# Variants of a minibinder against a Ramlibacter ChrR-like cupin domain-containing protein

Target, the ChrR-like cupin domain-containing protein from Ramlibacter: MILHHPDEDLLLSMAAGRLPAGQALVVAVHLDSCPQCRTLLRSLEAVGGTMLDCLEPQPLLPEALACTLQRIAGVEQRARLLRPTPSPAPVGPPLPEGVTWPASLRGSRTTRWYWMGPGRRFARVQLPHEPGESLLLLSMAAGRSLPAHGHHQLELTQVLCGALEAGGQVFGRGDFMAADQEVHHRPVVQPGEECICLTWVKGGLRFDGPIAGAVGGWLGV

Starting minibinder, 65 residues: SKAKEFKEHFIDVFIDIGRLILMIAKSGGGYDPEEVEEKMEKIDKKMKKLKELFVEVMEELNKNR

This is the structural model for those sequences.
Amino acid sequence: MILHHPDEDLLLSMAAGRLPAGQALVVAVHLDSCPQCRTLLRSLEAVGGTMLDCLEPQPLLPEALACTLQRIAGVEQRARLLRPTPSPAPVGPPLPEGVTWPASLRGSRTTRWYWMGPGRRFARVQLPHEPGESLLLLSMAAGRSLPAHGHHQLELTQVLCGALEAGGQVFGRGDFMAADQEVHHRPVVQPGEECICLTWVKGGLRFDGPIAGAVGGWLGV
Amino acid sequence: SKAKEFKEHFIDVFIDIGRLILMIAKSGGGYDPEEVEEKMEKIDKKMKKLKELFVEVMEELNKNR
């Protein structure tokens, strides 16, 4: 059961076509596995359709106008993010048995797994050029953690498998976590299985020690 | 351009309506009726401006075919 979701302002910004590519991609991955958030997003998008219906009809105008107004409502951005390119783009780094690659990531370029210490690996996910942003796949074995850290701006995390605890809450498969400058935590993977998550960071993380800070620099956070 | 101005106002109204809907849904029936009425009045004014901009955009598009 998915218990943690993108907040409503984030979904509204998605519906409006106002989310930057990195945030939109993490939200899209959550939507791959969350019917509740898909339904809410659909309802918010219906607002745009209702607004279009309230405009005075122009029966001599063809589909060109409808296409332009649909771009305004953000439908094109969401469809682009959720409709993978038909090209045979490589699927990202290997995932454990029973874990499927999220459909929304299928067209993204990723690196292979890089070692990040005992029981920890990462892969970079390529984004359109955005200064100060990083998008990573993180893999951590049961019981492993990231060093304690704060956030200069914002971190969004989508759990793909396993579970981690942060800030007294447990985030399992399909759960979405957001952390801002007021959050300082040390995420710890729960017992039982490896945790893999997709993490987007803007502004970098603020680690408590110089060794953890050096690792953060290598990750691009 | 009139198309850019229309786009900006459309998004502004869209977000206002969306936030109002979310506020009402989140309250579980505990919303402030005076606050809702005030927000609806602001949305109505913006929607009237949006309709005016729509007509201007359509006139511009028809001239340019």

The site was largely helical and nonpolar. From binder helix 1, Phe10, Val13, Phe14 and Ile17 covered a target patch formed by Leu44, Val47, Gly48, Met51 and Leu52, while binder Arg19 and Lys26 made salt bridges with target Asp9 and Glu8, respectively. From binder helix 2, Phe54 and Met58 together reached target Leu55, Glu56, Gln58 and Leu65.

All structures were predicted, and each binding outcome was computed from the modelled interface, not measured. Each mutant was made from, and compared with, the best design so far, called the incumbent.

(1) R65L was predicted to be beneficial. Arg65, at the binder's C-terminus, had made no stable contact, whereas leucine rested against target Leu61 and Ala64, a nonpolar surface that probably suited it better. Binder Met47, Lys51 and Met58 also gained contacts with target Met51, Cys54 and Leu60, respectively. This mutant became the incumbent.

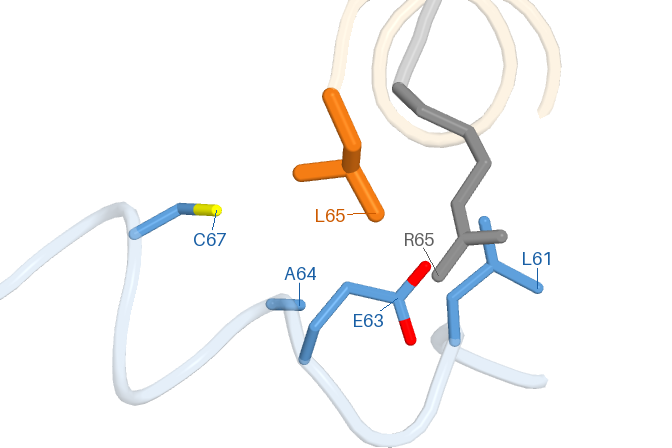
R65L beside target Leu61, Glu63, Ala64 and Cys67, with the old side chain in gray, the new one in orange and target residues in blue. The close-ups each come from a single predicted structure, whose polar contacts are dashed; the text goes by what most predictions agree on, which may be fewer bonds.

(2) I21F was predicted to be neutral and was not kept. Binder Ile21 had only grazed target Val47, and the larger phenylalanine reached target Ser43 and Leu44. That gain may have been offset elsewhere, since binder Ile15 lost contact with target Ala16, and binder Arg19 with target Leu12.

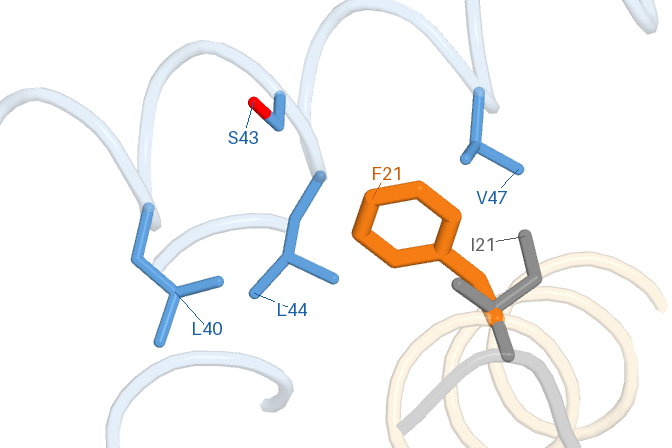
I21F with target Leu40, Ser43, Leu44 and Val47.

(3) The mutant carrying E8K and N62V was far less likely to bind, by the model. Binder position 8 had no stable contact before or after. Binder Asn62, however, had hydrogen-bonded to the target backbone at Pro59 and Leu61 while lying against Leu60 and Leu61. Valine, whose side chain cannot hydrogen-bond, kept none of this. N62V was thus the likelier cause, although the changes were not tested separately.

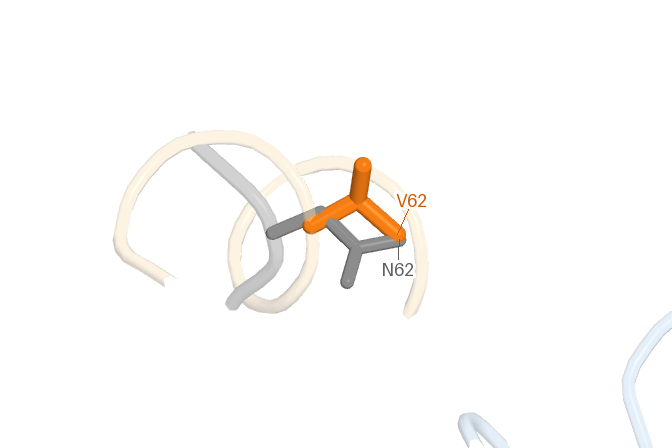
N62V, with the previous binder superimposed on the new pose and no target residue near enough to be drawn.

(4) G18Y was predicted to be strongly damaging. Binder Gly18 had scarcely reached target Leu12. Tyrosine contacted target Leu12 and Leu44, but binder Ile15, Arg19 and Leu22 lost their respective contacts with target Ala16, Leu12 and Leu44. The absence of a side chain here probably let helix 1 sit close to the target.

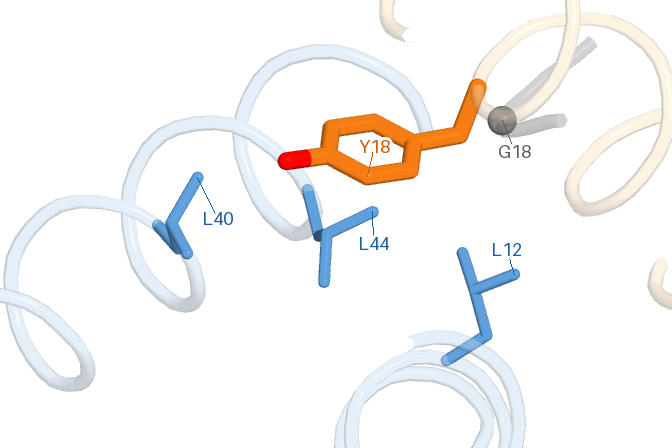
G18Y with target Leu12, Leu40 and Leu44.

(5) Together, V55R and L65I were predicted to be deleterious. Binder position 55 touched target Gln58 as either valine or arginine. At binder position 65, isoleucine kept target Ala64 but exchanged Leu61 for Glu63. Losing a nonpolar partner may have mattered, though a cost from the arginine could not be excluded.

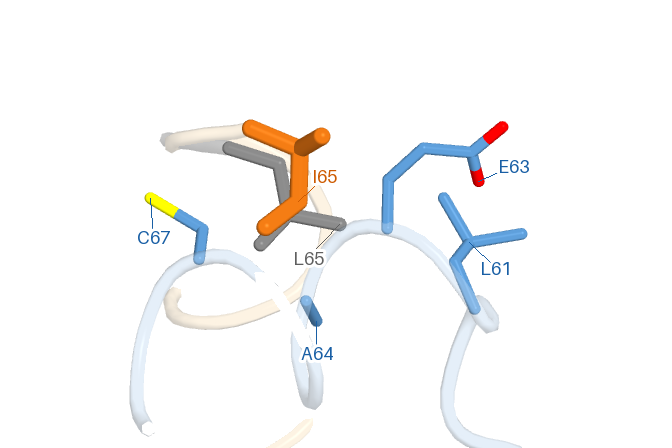
L65I with target Leu61, Glu63, Ala64 and Cys67.

(6) By the model, F54L made the design much less likely to bind. In the incumbent, Phe54 spanned target Leu55 and Gln58, whereas leucine reached only Leu55. Binder Lys51 shifted from target Cys54 to Leu55, binder Met47 left target Met51, and binder Asn62 lost its hydrogen bond to target Pro59. The smaller side chain apparently altered how helix 2 was seated.

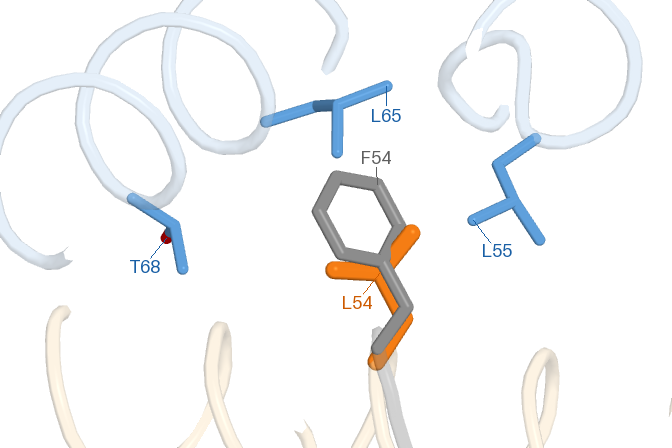
F54L with target Leu55, Leu65 and Thr68, the previous binder superimposed on the new pose.

(7) K51M was predicted to be highly deleterious. Binder Lys51 had lain against target Cys54, while methionine only brushed Cys54 and Leu55. The hydrogen bond from binder Asn62 to the backbone of target Leu61 also disappeared. A more hydrophobic side chain therefore gave no better packing, although these losses only partly explained so large an effect.

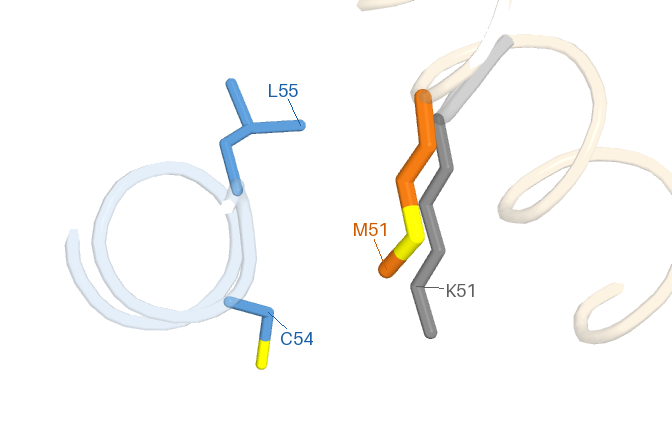
K51M with target Cys54 and Leu55.

(8) F10K was predicted to be severely damaging. Binder Phe10 had covered target Gly48, Met51 and Leu52. The mutant could not be placed reliably on the target, so its contacts were unknown. A glycine leaves a hollow on a helix that an aromatic ring can fill, and a flexible, charged lysine was presumably a poor substitute there.

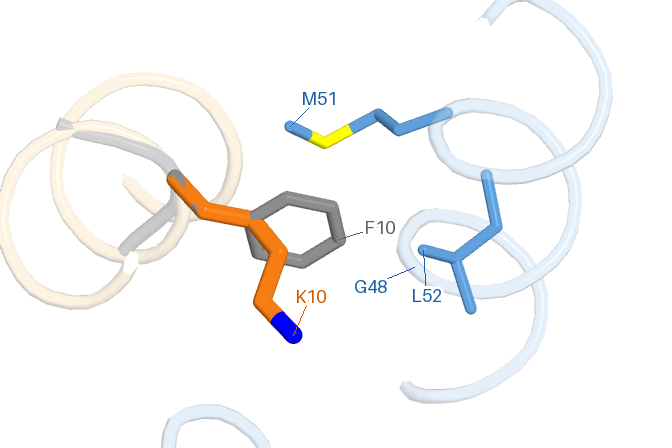
F10K superimposed on the earlier design's pose, with target Gly48, Met51 and Leu52.

(9) The F54M mutant was far less likely to bind, by the model. Methionine retained target Leu55 but not Gln58. Although binder Leu50 gained a contact with target Leu55, binder Met47, Lys51 and Asn62 lost the same interactions as with F54L. Both replacements were nonpolar, which suggested that the ring's size and shape mattered beyond hydrophobicity alone.

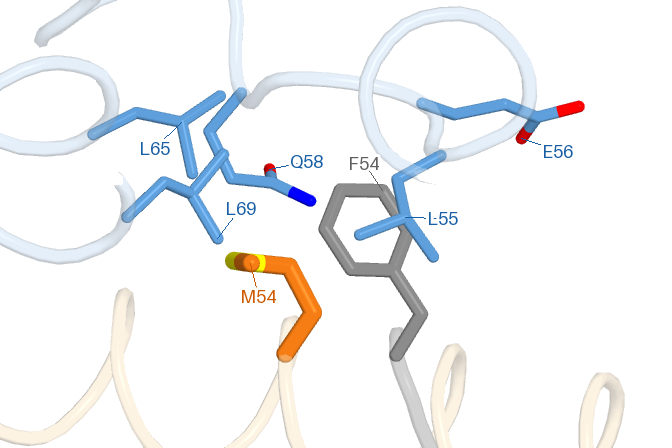
F54M with target Leu55, Glu56, Gln58, Leu65 and Leu69.

(10) N62M was predicted to be strongly deleterious. Methionine still touched target Leu61 but could not replace the amide's hydrogen bonds to the target backbone. Other losses included the salt bridge between binder Lys26 and target Glu8, and new contacts with target Thr68 and Ile72 did not compensate. As with the mutant containing N62V, the exposed loop backbone seemed to need a polar partner.

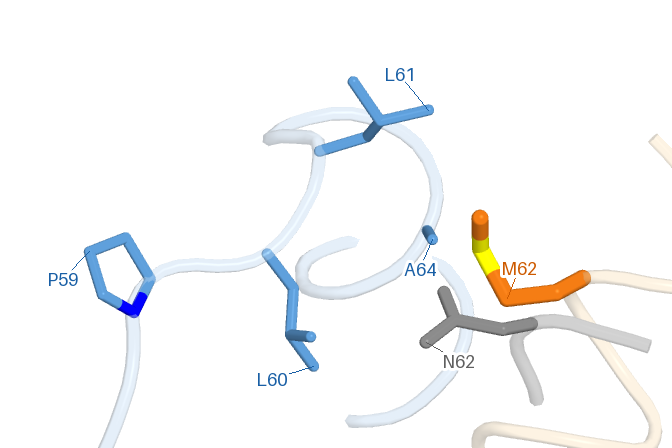
N62M with target Pro59, Leu60, Leu61 and Ala64.

(11) N64T was predicted to be tolerated, and the incumbent stayed. The backbone of binder Asn64 had hydrogen-bonded to target Arg71, whereas threonine made no lasting contact. This bond near the binder's end appeared to contribute little.

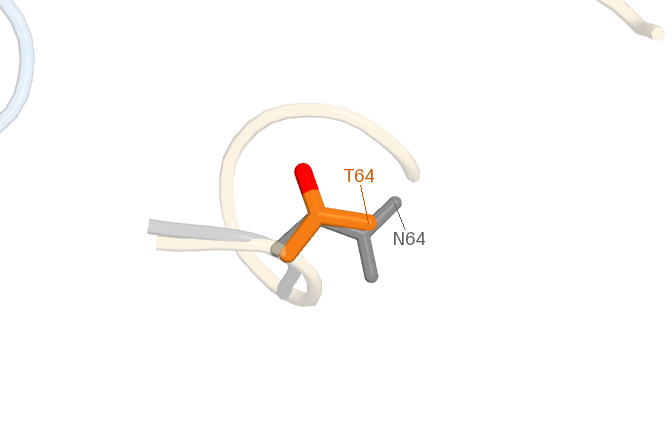
N64T, with no target residue close enough to be shown.

(12) Combining F10H with I11E was predicted to be highly damaging. Binder Phe10 had rested on target Gly48, Met51 and Leu52, and binder Ile11 on target Arg18, but no dependable arrangement emerged for the mutant. A polar residue at position 10 was a plausible cause, given F10K, though the share due to I11E remained unknown.

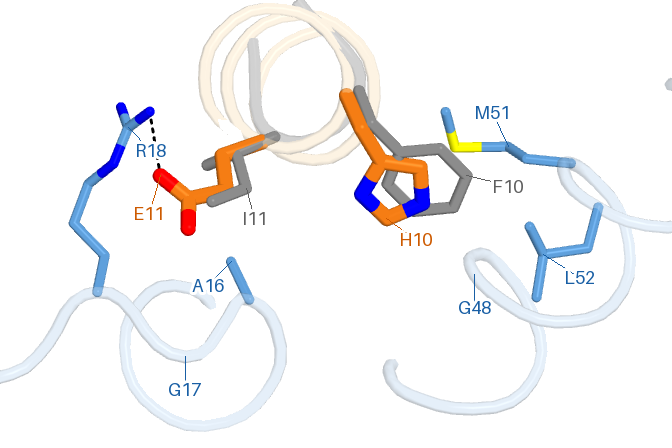
F10H and I11E with target Ala16, Gly17, Arg18, Gly48, Met51 and Leu52.

(13) With I11R and M58I, the design was more likely to bind, by the model. Binder Arg11 preserved the contact with target Arg18 and added a hydrogen bond to the backbone of target Ala16. Binder Ile58 touched target Gln58 and Leu60, as methionine had. Target Arg18 also gained a salt bridge with binder Asp12 and a hydrogen bond to the backbone of binder Glu8, while binder Leu65 reached target Cys67. The new polar network may explain the gain, but neither change was isolated. Both were carried forward.

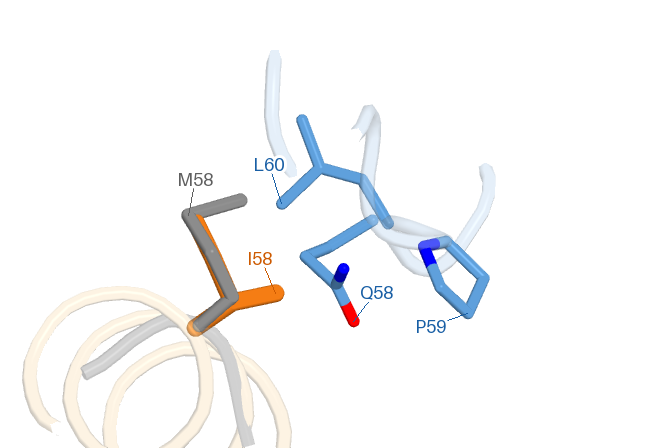
M58I with target Gln58, Pro59 and Leu60.

(14) F14H was predicted to be advantageous. Binder Phe14 had contacted target Leu12, Ala15, Ala16, Leu44, Val47, Gly48 and Met51. Histidine gave up Leu12 and Ala15, kept most of the remaining packing, and hydrogen-bonded to the target backbone at Leu44 and Gly48. Its smaller, polar ring probably suited a spot where glycine left the helix backbone accessible. This mutant became the incumbent.

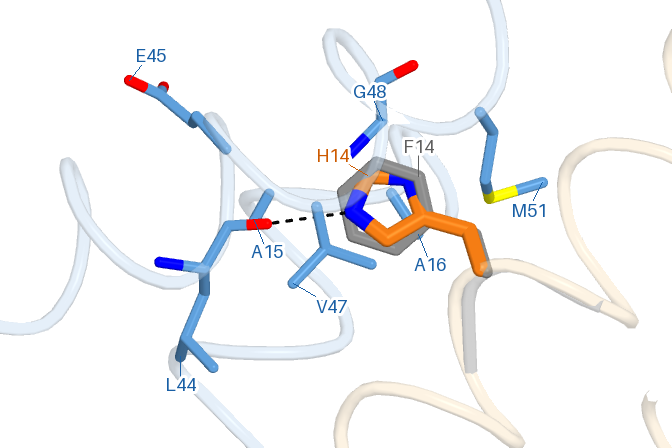
F14H with target Ala15, Ala16, Leu44, Glu45, Val47, Gly48 and Met51.

(15) The pair V13T and R19Q was predicted to be neutral and was not adopted. Binder Thr13, similar in shape to valine, stayed against target Met51. Binder Arg19 had by then only skimmed target Asp9 and Leu12, so there was probably little to lose. Glutamine settled against target Leu12, and binder Leu50 met target Leu55, without a net gain.

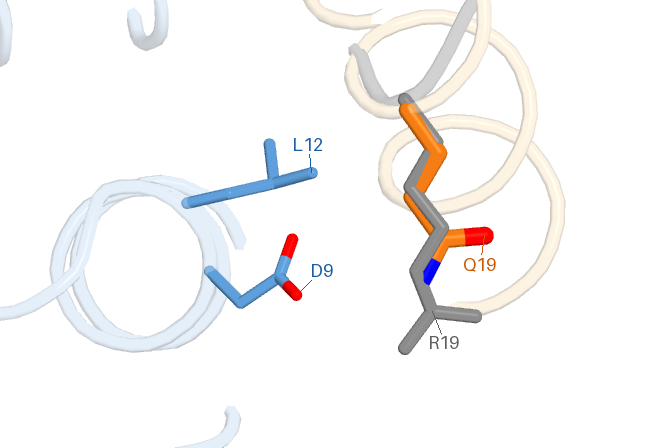
R19Q with target Asp9 and Leu12.

(16) I21V with L61F was predicted to be tolerated, leaving the incumbent in place. Valine lost the marginal contact of binder Ile21 with target Val47. Binder Leu61 had hardly reached target Leu60, whereas phenylalanine lay against Leu60 and Ala64, and the backbone of binder Asn64 gained a hydrogen bond to target Arg71. The added contacts brought no clear predicted benefit.

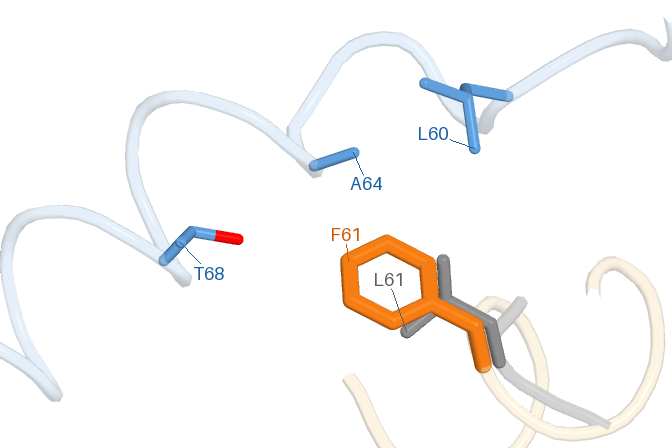
L61F with target Leu60, Ala64 and Thr68.

The best design overall was mutant 14, which carried I11R, F14H, M58I and R65L. By the model, it was far more likely to bind than the starting design, and its interface was predicted with confidence.

Final sequence: SKAKEFKEHFRDVHIDIGRLILMIAKSGGGYDPEEVEEKMEKIDKKMKKLKELFVEVIEELNKNL

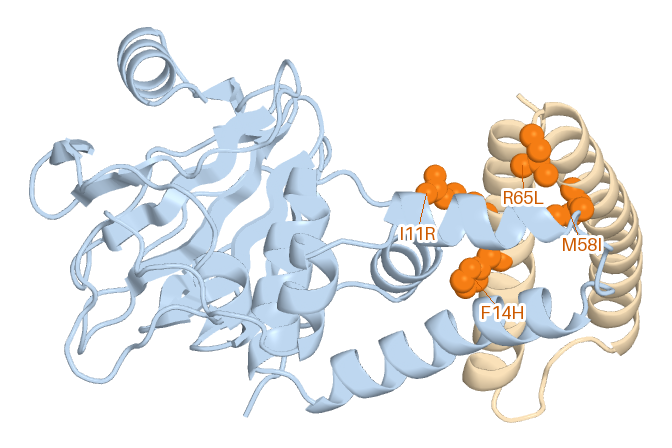
The final complex, with the target in pale blue, the binder in pale orange and side chains that differ from the start as orange spheres.

On binder helix 1, the predictions favored phenylalanine at position 10 over target Gly48, Met51 and Leu52, with histidine at 14 adding hydrogen bonds to the backbone of the same target helix. Binder Val13 and Ile17 completed the packing on target Met51, and glycine was preferred to tyrosine at binder position 18. Beside this core, binder Glu8, Arg11 and Asp12 engaged target Arg18, although Arg11 was favored only in combination with Ile58.

On binder helix 2 and its tail, the predictions favored lysine at 51 against target Cys54, phenylalanine at 54 across target Leu55 and Gln58, asparagine at 62 for the backbone of target Pro59 and Leu61, and leucine at 65 against target Leu61 and Ala64. They argued against charge or polarity at binder position 10, bulk at 18, methionine at 51, smaller nonaromatic residues at 54 and nonpolar residues at 62. The changes tried at binder positions 13, 19, 21, 61 and 64 made little predicted difference.